Designing a small binder for the AadA adenylyltransferase C-terminal domain

How do you cover a greasy surface without stranding the polar groups in and around it? This site, on an adenylyltransferase AadA C-terminal domain-containing protein from Pseudomonadota, mixes leucine, methionine and valine with charged side chains and exposed backbone. Burying the first group is favorable, but burying the others costs hydrogen bonds to water.

Target sequence: MLTLARMWRTSTTGDFITKDAAATWAANQMPDQEAGTLIHAREAYLGKVRDDWGNRQSASERTATFLRQRVLELL

Starting binder, 82 residues: DDELKEFAEEMLEHASVMERFLSAIKSEENSEEVLKYAEADFLEGFKGLKKKMKKVLKKNKVSKKKKKLLENLFKNFKSAFD

The predicted pose of the binder on its target:
Amino acid sequence: MLTLARMWRTSTTGDFITKDAAATWAANQMPDQEAGTLIHAREAYLGKVRDDWGNRQSASERTATFLRQRVLELL
Amino acid sequence: DDELKEFAEEMLEHASVMERFLSAIKSEENSEEVLKYAEADFLEGFKGLKKKMKKVLKKNKVSKKKKKLLENLFKNFKSAFD
Repeated sequence: MLTLARMWRTSTTGDFITKDAAATWAANQMPDQEAGTLIHAREAYLGKVRDDWGNRQSASERTATFLRQRVLELL
Repeated sequence: DDELKEFAEEMLEHASVMERFLSAIKSEENSEEVLKYAEADFLEGFKGLKKKMKKVLKKNKVSKKKKKLLENLFKNFKSAFD
């Protein structure tokens, strides 16, 4: 998810920023549910929360699908 | 154009699967060696996708802008291991 968010940022602006900054940038432009999932992934990446993706697998797939579509539409 | 979009979708799915799998390995405390092996395997897969991208770009007349976007997406791959 964070890599997809950065890919979206780079495709949009040409900038390479950190994964955590890209997650924040992308979350501000997403529906609340997908944005919440992305921010949880950001917190797990930073080591602030435990990765519990067993309970979040379908939410992760929805968010990843959203992000992939955002990148694909720019091509 | 459709072949380009299909390729981009394949690449983006590979990045998604890789990041999810590596995150799962990292959250389990059992193996730096398993992580290194998995990272190398995904990196090799991405090198294969890069070769396929060059072939697709050569076969199809892709704008300079779209070619640059795809190349920048591959740059994002390396930082997936951060």

The binder meets the target mainly through its first and third helices. All structures and binding effects here are computed, and none is measured. Each step edits the best design so far, called the reference, and is compared with it.

Step 1. What happens when the binder's glutamate 13 goes to glutamine and alanine 80 to lysine? Predicted affinity is about the same, so the reference stays. Position 13, in helix 1, only grazes target Arg68 either way. In helix 3, Ala80 rests on target Thr3 and hydrogen bonds through its backbone to target Lys19, while lysine finds no lasting partner. The contacts do not explain why this costs so little.

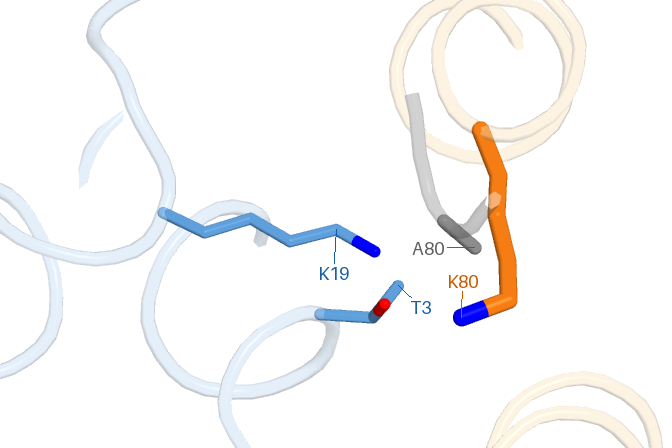
Alanine 80 to lysine near target Thr3 and Lys19, with the old side chain gray, the new one orange and target residues blue. Only one of the repeated predictions is pictured each time, with dashes for its possible hydrogen bonds; the text counts only contacts that most of the models share.

Step 2. How does the binder fare with leucine 4 to valine, methionine 11 to isoleucine and lysine 65 to arginine? The result is a predicted gain, and this becomes the reference. Originally, none of these positions holds a steady contact. Now Arg65 in helix 3 hydrogen bonds to the backbone of target Leu74, Val4 brushes target Leu75, and Ile11 still has no partner. Arginine's reach may help, but packing also shifts elsewhere, and no edit is tested alone.

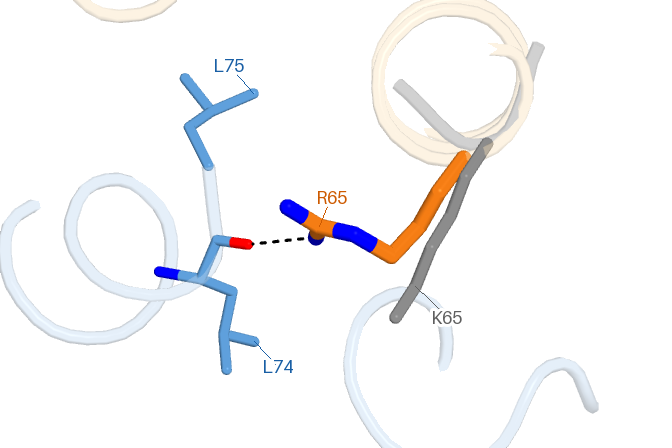
Lysine 65 to arginine beside target Leu74 and Leu75.

Step 3. What follows from changing glutamate 19 to phenylalanine in helix 1? Predicted affinity is far lower, and the edit is dropped. Binder Glu19 hydrogen bonds to the backbone of target Met1 and Thr3 and to the Thr3 side chain. The variant has no reliable bound model, plausibly because a hydrocarbon ring cannot satisfy those polar groups.

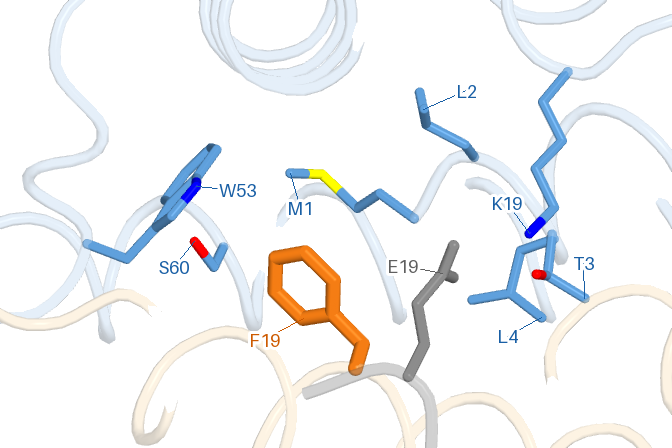
Glutamate 19 to phenylalanine near target Met1, Leu2, Thr3 and Lys19.

Step 4. Does serine 23 to histidine, further along helix 1, make a difference? Predicted binding is essentially unchanged, and the reference stands. Both side chains hydrogen bond to target Asp51, and histidine also leans against that residue and target Trp53. Extra contact here apparently adds little.

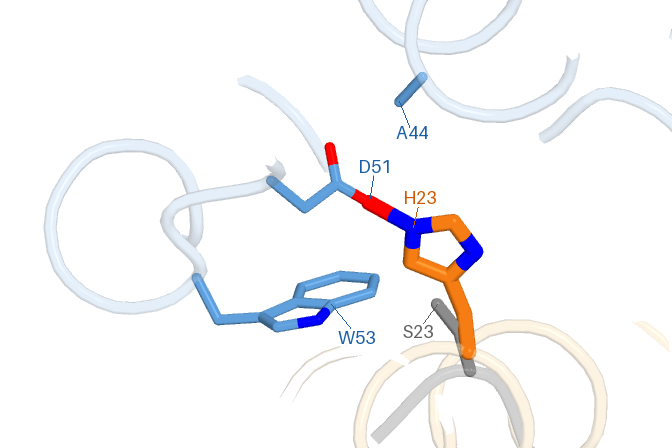
Serine 23 to histidine beside target Asp51 and Trp53.

Step 5. What about arginine 20 to leucine, phenylalanine 77 to proline and serine 79 to threonine? Together they are predicted to diminish binding sharply and are discarded. In the reference, binder Arg20 forms a salt bridge with target Glu61, Ser79 hydrogen bonds to target Arg6, and Phe77 skims target Met7. The variant cannot be placed with confidence. Leucine removes a charge and proline may disrupt helix 3, so either could be responsible.

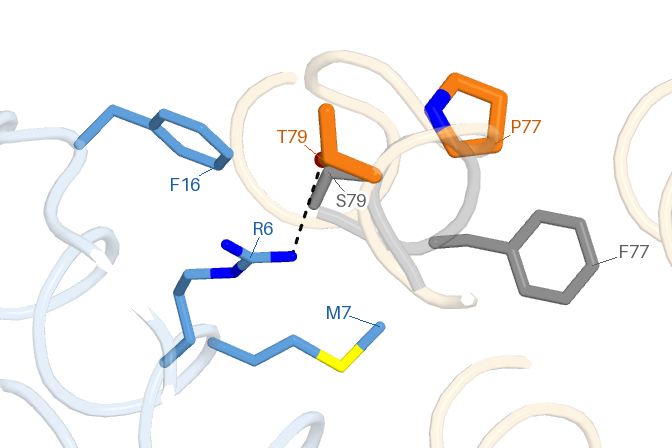
Serine 79 to threonine and phenylalanine 77 to proline near target Arg6, Met7 and Phe16.

Step 6. What does alanine 8 to phenylalanine do in helix 1? It brings a predicted loss and is not kept. Ala8 lightly touches target Leu72 and Leu75. The ring settles against Leu75, but binder Leu69 loses its contact with target Leu74. The added bulk may displace a useful neighbor.

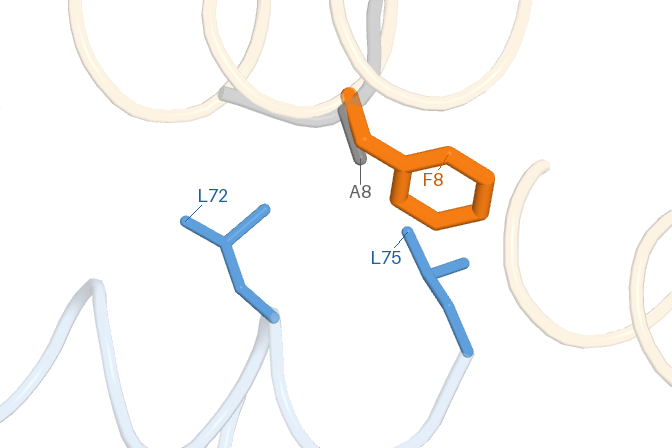
Alanine 8 to phenylalanine beside target Leu72 and Leu75.

Step 7. How do serine 16 to leucine, arginine 65 to valine and asparagine 76 to tyrosine work together? Predicted affinity is much lower, so the reference stays. Binder Ser16, Arg65 and Asn76 all make hydrogen bonds: to target Arg68, the Leu74 backbone, and Arg6 and Thr10, respectively. No dependable pose emerges for the variant. Lost bonds or tyrosine's bulk could explain this, but their effects cannot be separated.

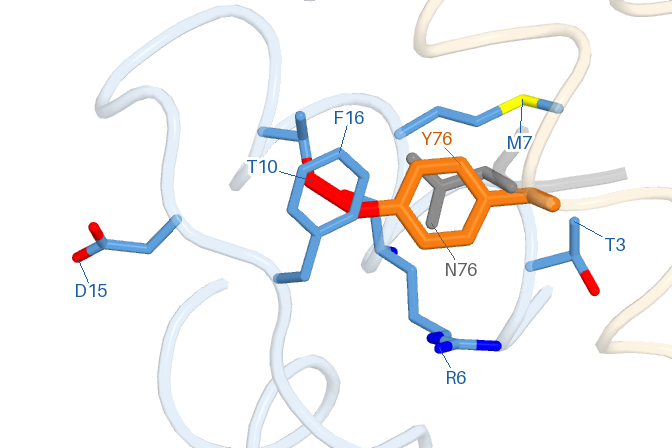
Asparagine 76 to tyrosine among target Arg6, Met7, Thr10 and Phe16.

Step 8. What comes of leucine 12 to lysine, glutamate 13 to phenylalanine and lysine 66 to phenylalanine? A large predicted loss rules the set out. Binder Leu12 nestles among target Leu4, Val71, Leu72 and Arg68, while Glu13 grazes Arg68 and Lys66 lies against target Leu75. The variant's placement is uncertain. Lysine 12 is the likeliest culprit, since it would put a positive charge in a greasy patch beside an arginine.

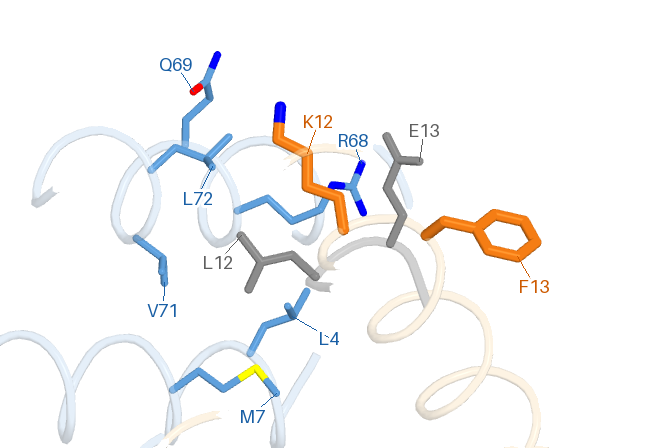
Leucine 12 to lysine and glutamate 13 to phenylalanine, laid onto the earlier pose near target Leu4, Arg68, Val71 and Leu72.

Step 9. What if asparagine 76 goes to leucine in helix 3, with nothing else changed? This is predicted to boost binding and becomes the reference. Asparagine's hydrogen bonds to target Arg6 and Thr10 disappear, but leucine fits against both, as well as target Met7 and Phe16. Binder Leu73 also regains contact with target Val71. The two side chains are similar in size, so the pocket seems to reward nonpolar packing more than those bonds.

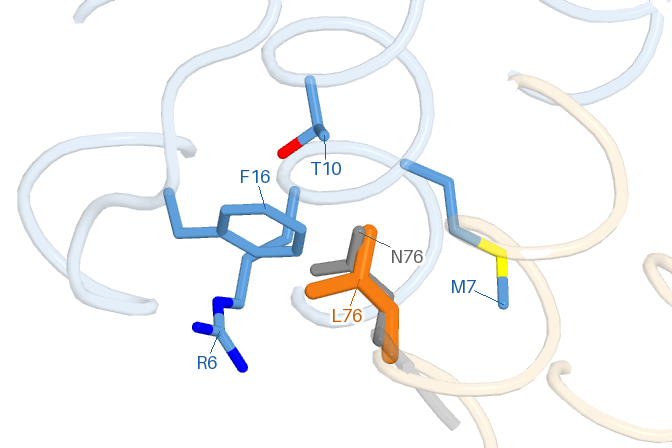
Asparagine 76 to leucine among target Arg6, Met7, Thr10 and Phe16.

Step 10. How does glutamate 19 to phenylalanine fare on this reference? Predicted affinity is again far lower, and the edit is set aside. The ring lies against target Thr3, but glutamate's hydrogen bonds to that side chain and to the backbone of target Met1, Leu2 and Thr3 are gone. Binder Ala15 also loses contact with target Met7. A carboxylate probably suits this spot because the start of a helix exposes backbone NH groups that need an acceptor.

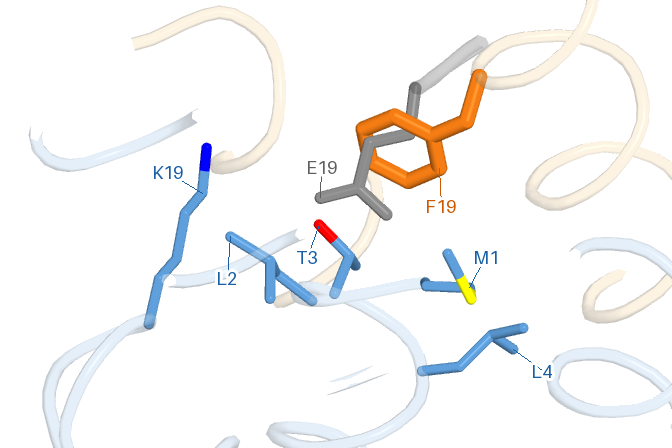
Glutamate 19 to phenylalanine beside target Met1, Leu2 and Thr3.

Step 11. What is the effect of valine 4 to alanine, glutamate 19 to glycine and alanine 80 to leucine? They are predicted to diminish binding and are not carried forward. Position 4 still brushes target Leu75. Leu80 keeps alanine's contact with target Thr3 but loses the backbone bond to target Lys19. Glycine abandons all of Glu19's hydrogen bonds, probably the main cost.

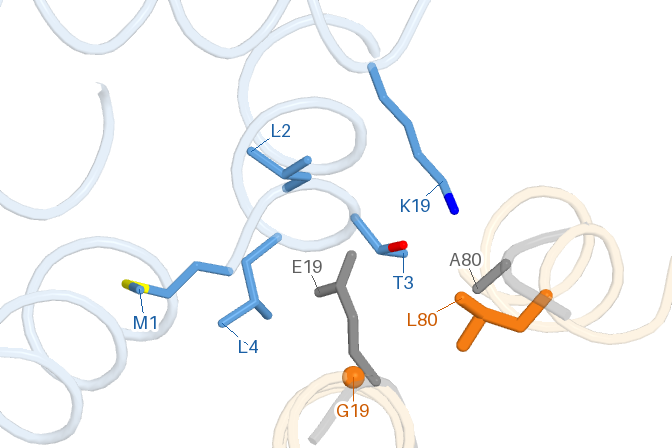
Glutamate 19 to glycine and alanine 80 to leucine near target Met1, Leu2, Thr3 and Lys19.

Step 12. Where do glutamate 19 to tryptophan, serine 23 to asparagine and leucine 69 to glutamate lead? They give a steep predicted loss, leaving the reference in place. Here binder Ser23 only skims target Asp51, but Glu19 caps the target's first helix and Leu69 covers target Ser11, Leu74 and Leu75. The variant has no trustworthy pose. A ring at the polar site and a charge at the greasy one could each be harmful.

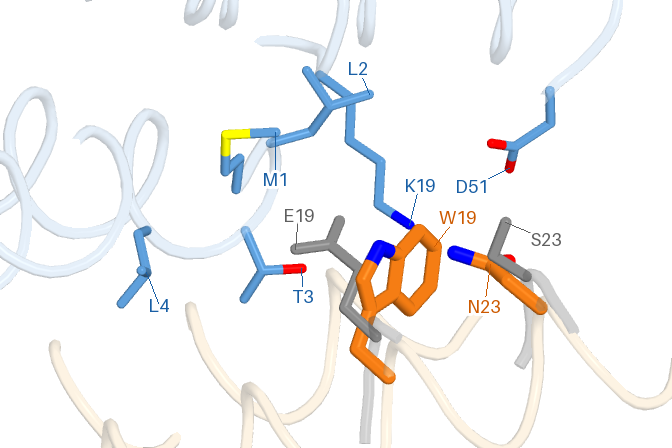
Glutamate 19 to tryptophan and serine 23 to asparagine, laid onto the earlier pose near target Met1, Thr3, Lys19 and Asp51.

Step 13. What happens with glutamate 9 to aspartate and leucine 76 to methionine? Predicted affinity is much lower, and neither edit is kept. Asp9 stays against target Leu72 and adds a salt bridge to target Arg68, while Met76 touches the same residues as leucine. Binder Ser16 loses its bond to Arg68, and Asn72 its contact with target Phe16. These modest shifts do not explain so large a drop.

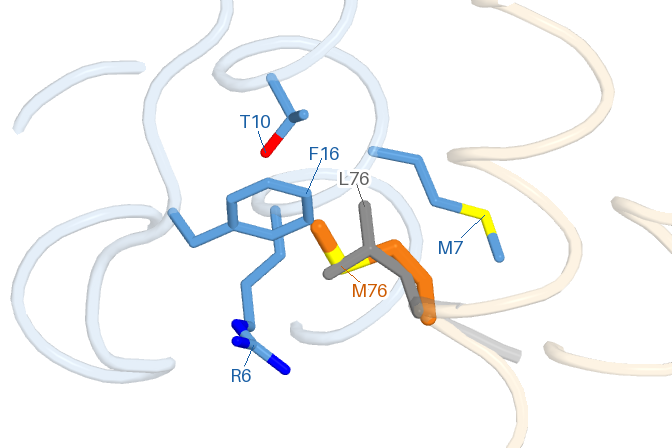
Leucine 76 to methionine among target Arg6, Met7, Thr10 and Phe16.

Step 14. How does helix 1 respond to alanine 8 to proline, glutamate 9 to lysine and glutamate 19 to glutamine? The trio is predicted to diminish binding greatly and is dropped. The original residues meet target Leu72, Leu75 and the start of the first helix, but the variant cannot be positioned reliably. Proline may distort the binder, lysine may repel target Arg68, and glutamine lacks glutamate's charge. Any of these could contribute.

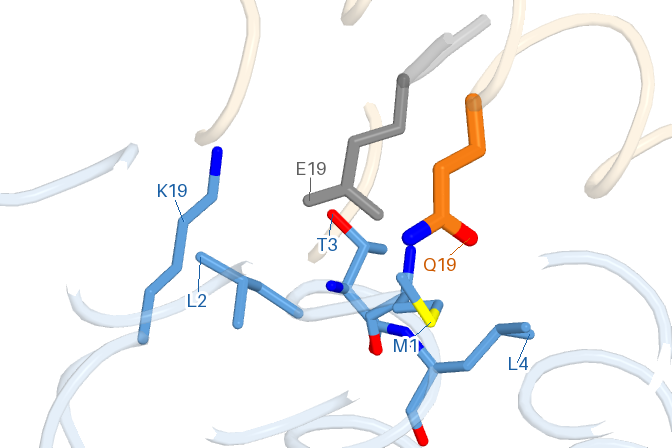
Glutamate 19 to glutamine, laid onto the earlier pose beside target Met1, Leu2, Thr3 and Lys19.

Step 15. What do glutamate 9 to asparagine and serine 23 to alanine change? Predicted affinity holds about level, so the reference stays. Position 9 still meets target Leu72, and position 23 still skims target Asp51. Binder Ala24 gains contact with target Trp53, while Ser16 loses its bond to target Arg68. That bond and the charge at position 9 both appear dispensable here.

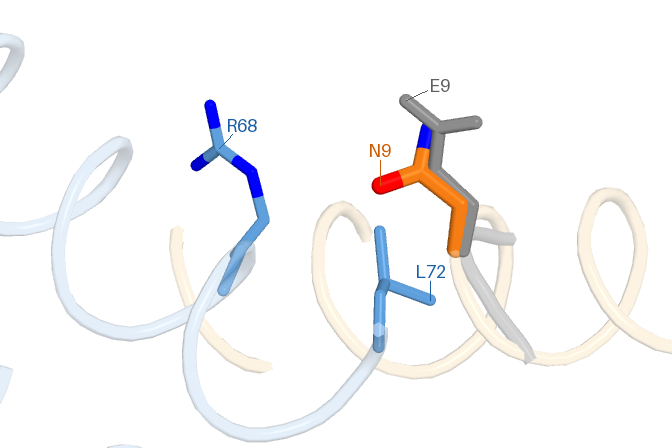
Glutamate 9 to asparagine beside target Arg68 and Leu72.

Step 16. What does alanine 8 to proline do on its own? It produces a large predicted loss, with no convincing bound model, and is discarded. Ala8 makes only light contact with target Leu72 and Leu75, so the damage is probably structural: proline lacks the backbone NH that a helix needs. This edit alone could account for step 14.

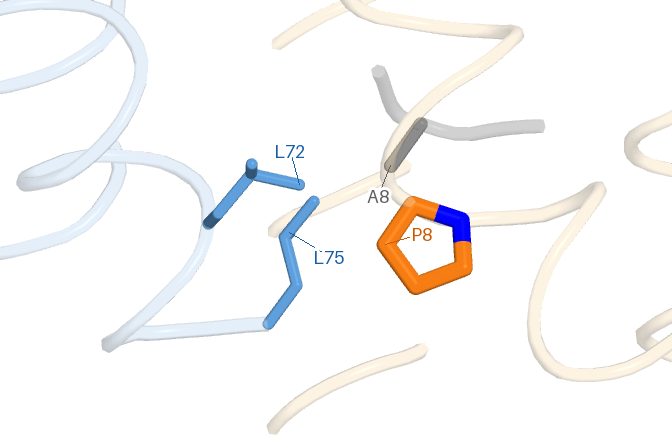
Alanine 8 to proline beside target Leu72 and Leu75.

Step 17. How about leucine 12 to methionine, glutamate 13 to isoleucine and serine 79 to glutamine? Predicted affinity is higher, making this the reference. Met12 keeps leucine's partners and also reaches target Met7. Ile13 rests against target Arg68, which now forms a salt bridge with binder Glu9, and Gln79 preserves the hydrogen bond to target Arg6. Binder Ala15 loses contact with Met7, and Ser16 its bond to Arg68. Fuller packing may outweigh these losses, though the credit belongs to the set.

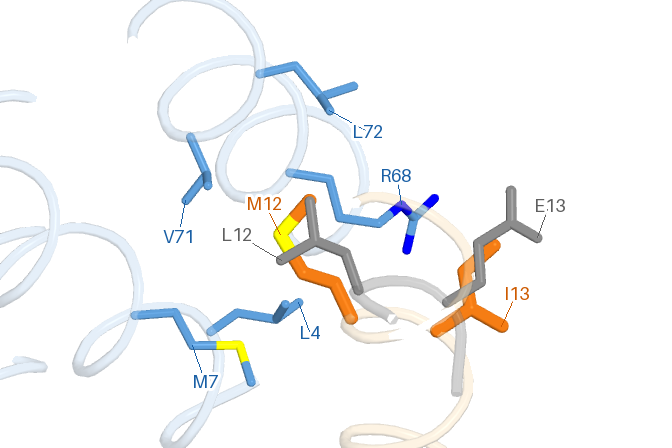
Leucine 12 to methionine and glutamate 13 to isoleucine near target Leu4, Met7, Arg68, Val71 and Leu72.

Step 18. What results from lysine 5 to tyrosine and serine 16 to asparagine, both in helix 1? The pair gives a predicted gain and is kept. Lys5 lies against target Leu75, whereas tyrosine covers target Leu72 as well. Ser16 only grazes target Met1 and Leu4, while the longer asparagine hydrogen bonds to the Met1 backbone and fits against Leu4. Each seems to suit its surroundings, but neither is tested separately.

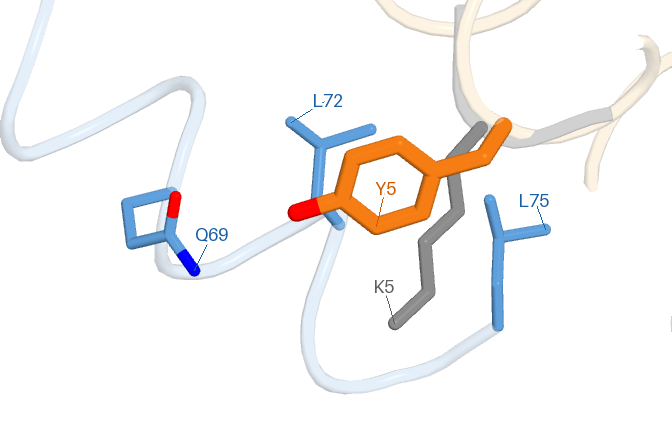
Lysine 5 to tyrosine near target Gln69, Leu72 and Leu75.

The design from step 18 is the best overall, combining the edits from steps 2, 9, 17 and 18. Its interface is modelled with confidence, and its predicted affinity is far higher than that of the starting binder.

Final binder: DDEVYEFAEEIMIHANVMERFLSAIKSEENSEEVLKYAEADFLEGFKGLKKKMKKVLKKNKVSKRKKKLLENLFKLFKQAFD

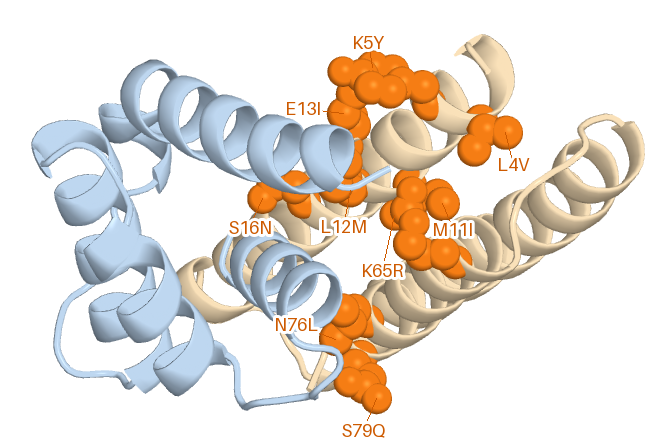
The final complex, with the target pale blue, the binder pale orange and side chains that differ from the start shown as orange spheres.

So what does this target want? The predictions favor glutamate at binder position 19, accepting hydrogen bonds from target Met1, Leu2 and Thr3, and leucine at 76, against target Arg6, Met7, Thr10 and Phe16. Edits made singly support both choices.

Evidence from combined edits and modelled contacts favors nonpolar side chains at binder positions 12, 69 and 73, with Tyr5 and Ile13 extending the cover over target Leu72, Leu75 and Arg68. Around them, binder Asn16 and Arg65 bond to exposed target backbone, and Gln79 bonds to target Arg6. Position 23 appears tolerant.

The predictions argue against replacing binder Glu19, putting proline in the contact helices, adding a bulky ring at position 8, or placing charges at 12 and 69. They favor matching each side chain to its surroundings over simply adding contacts.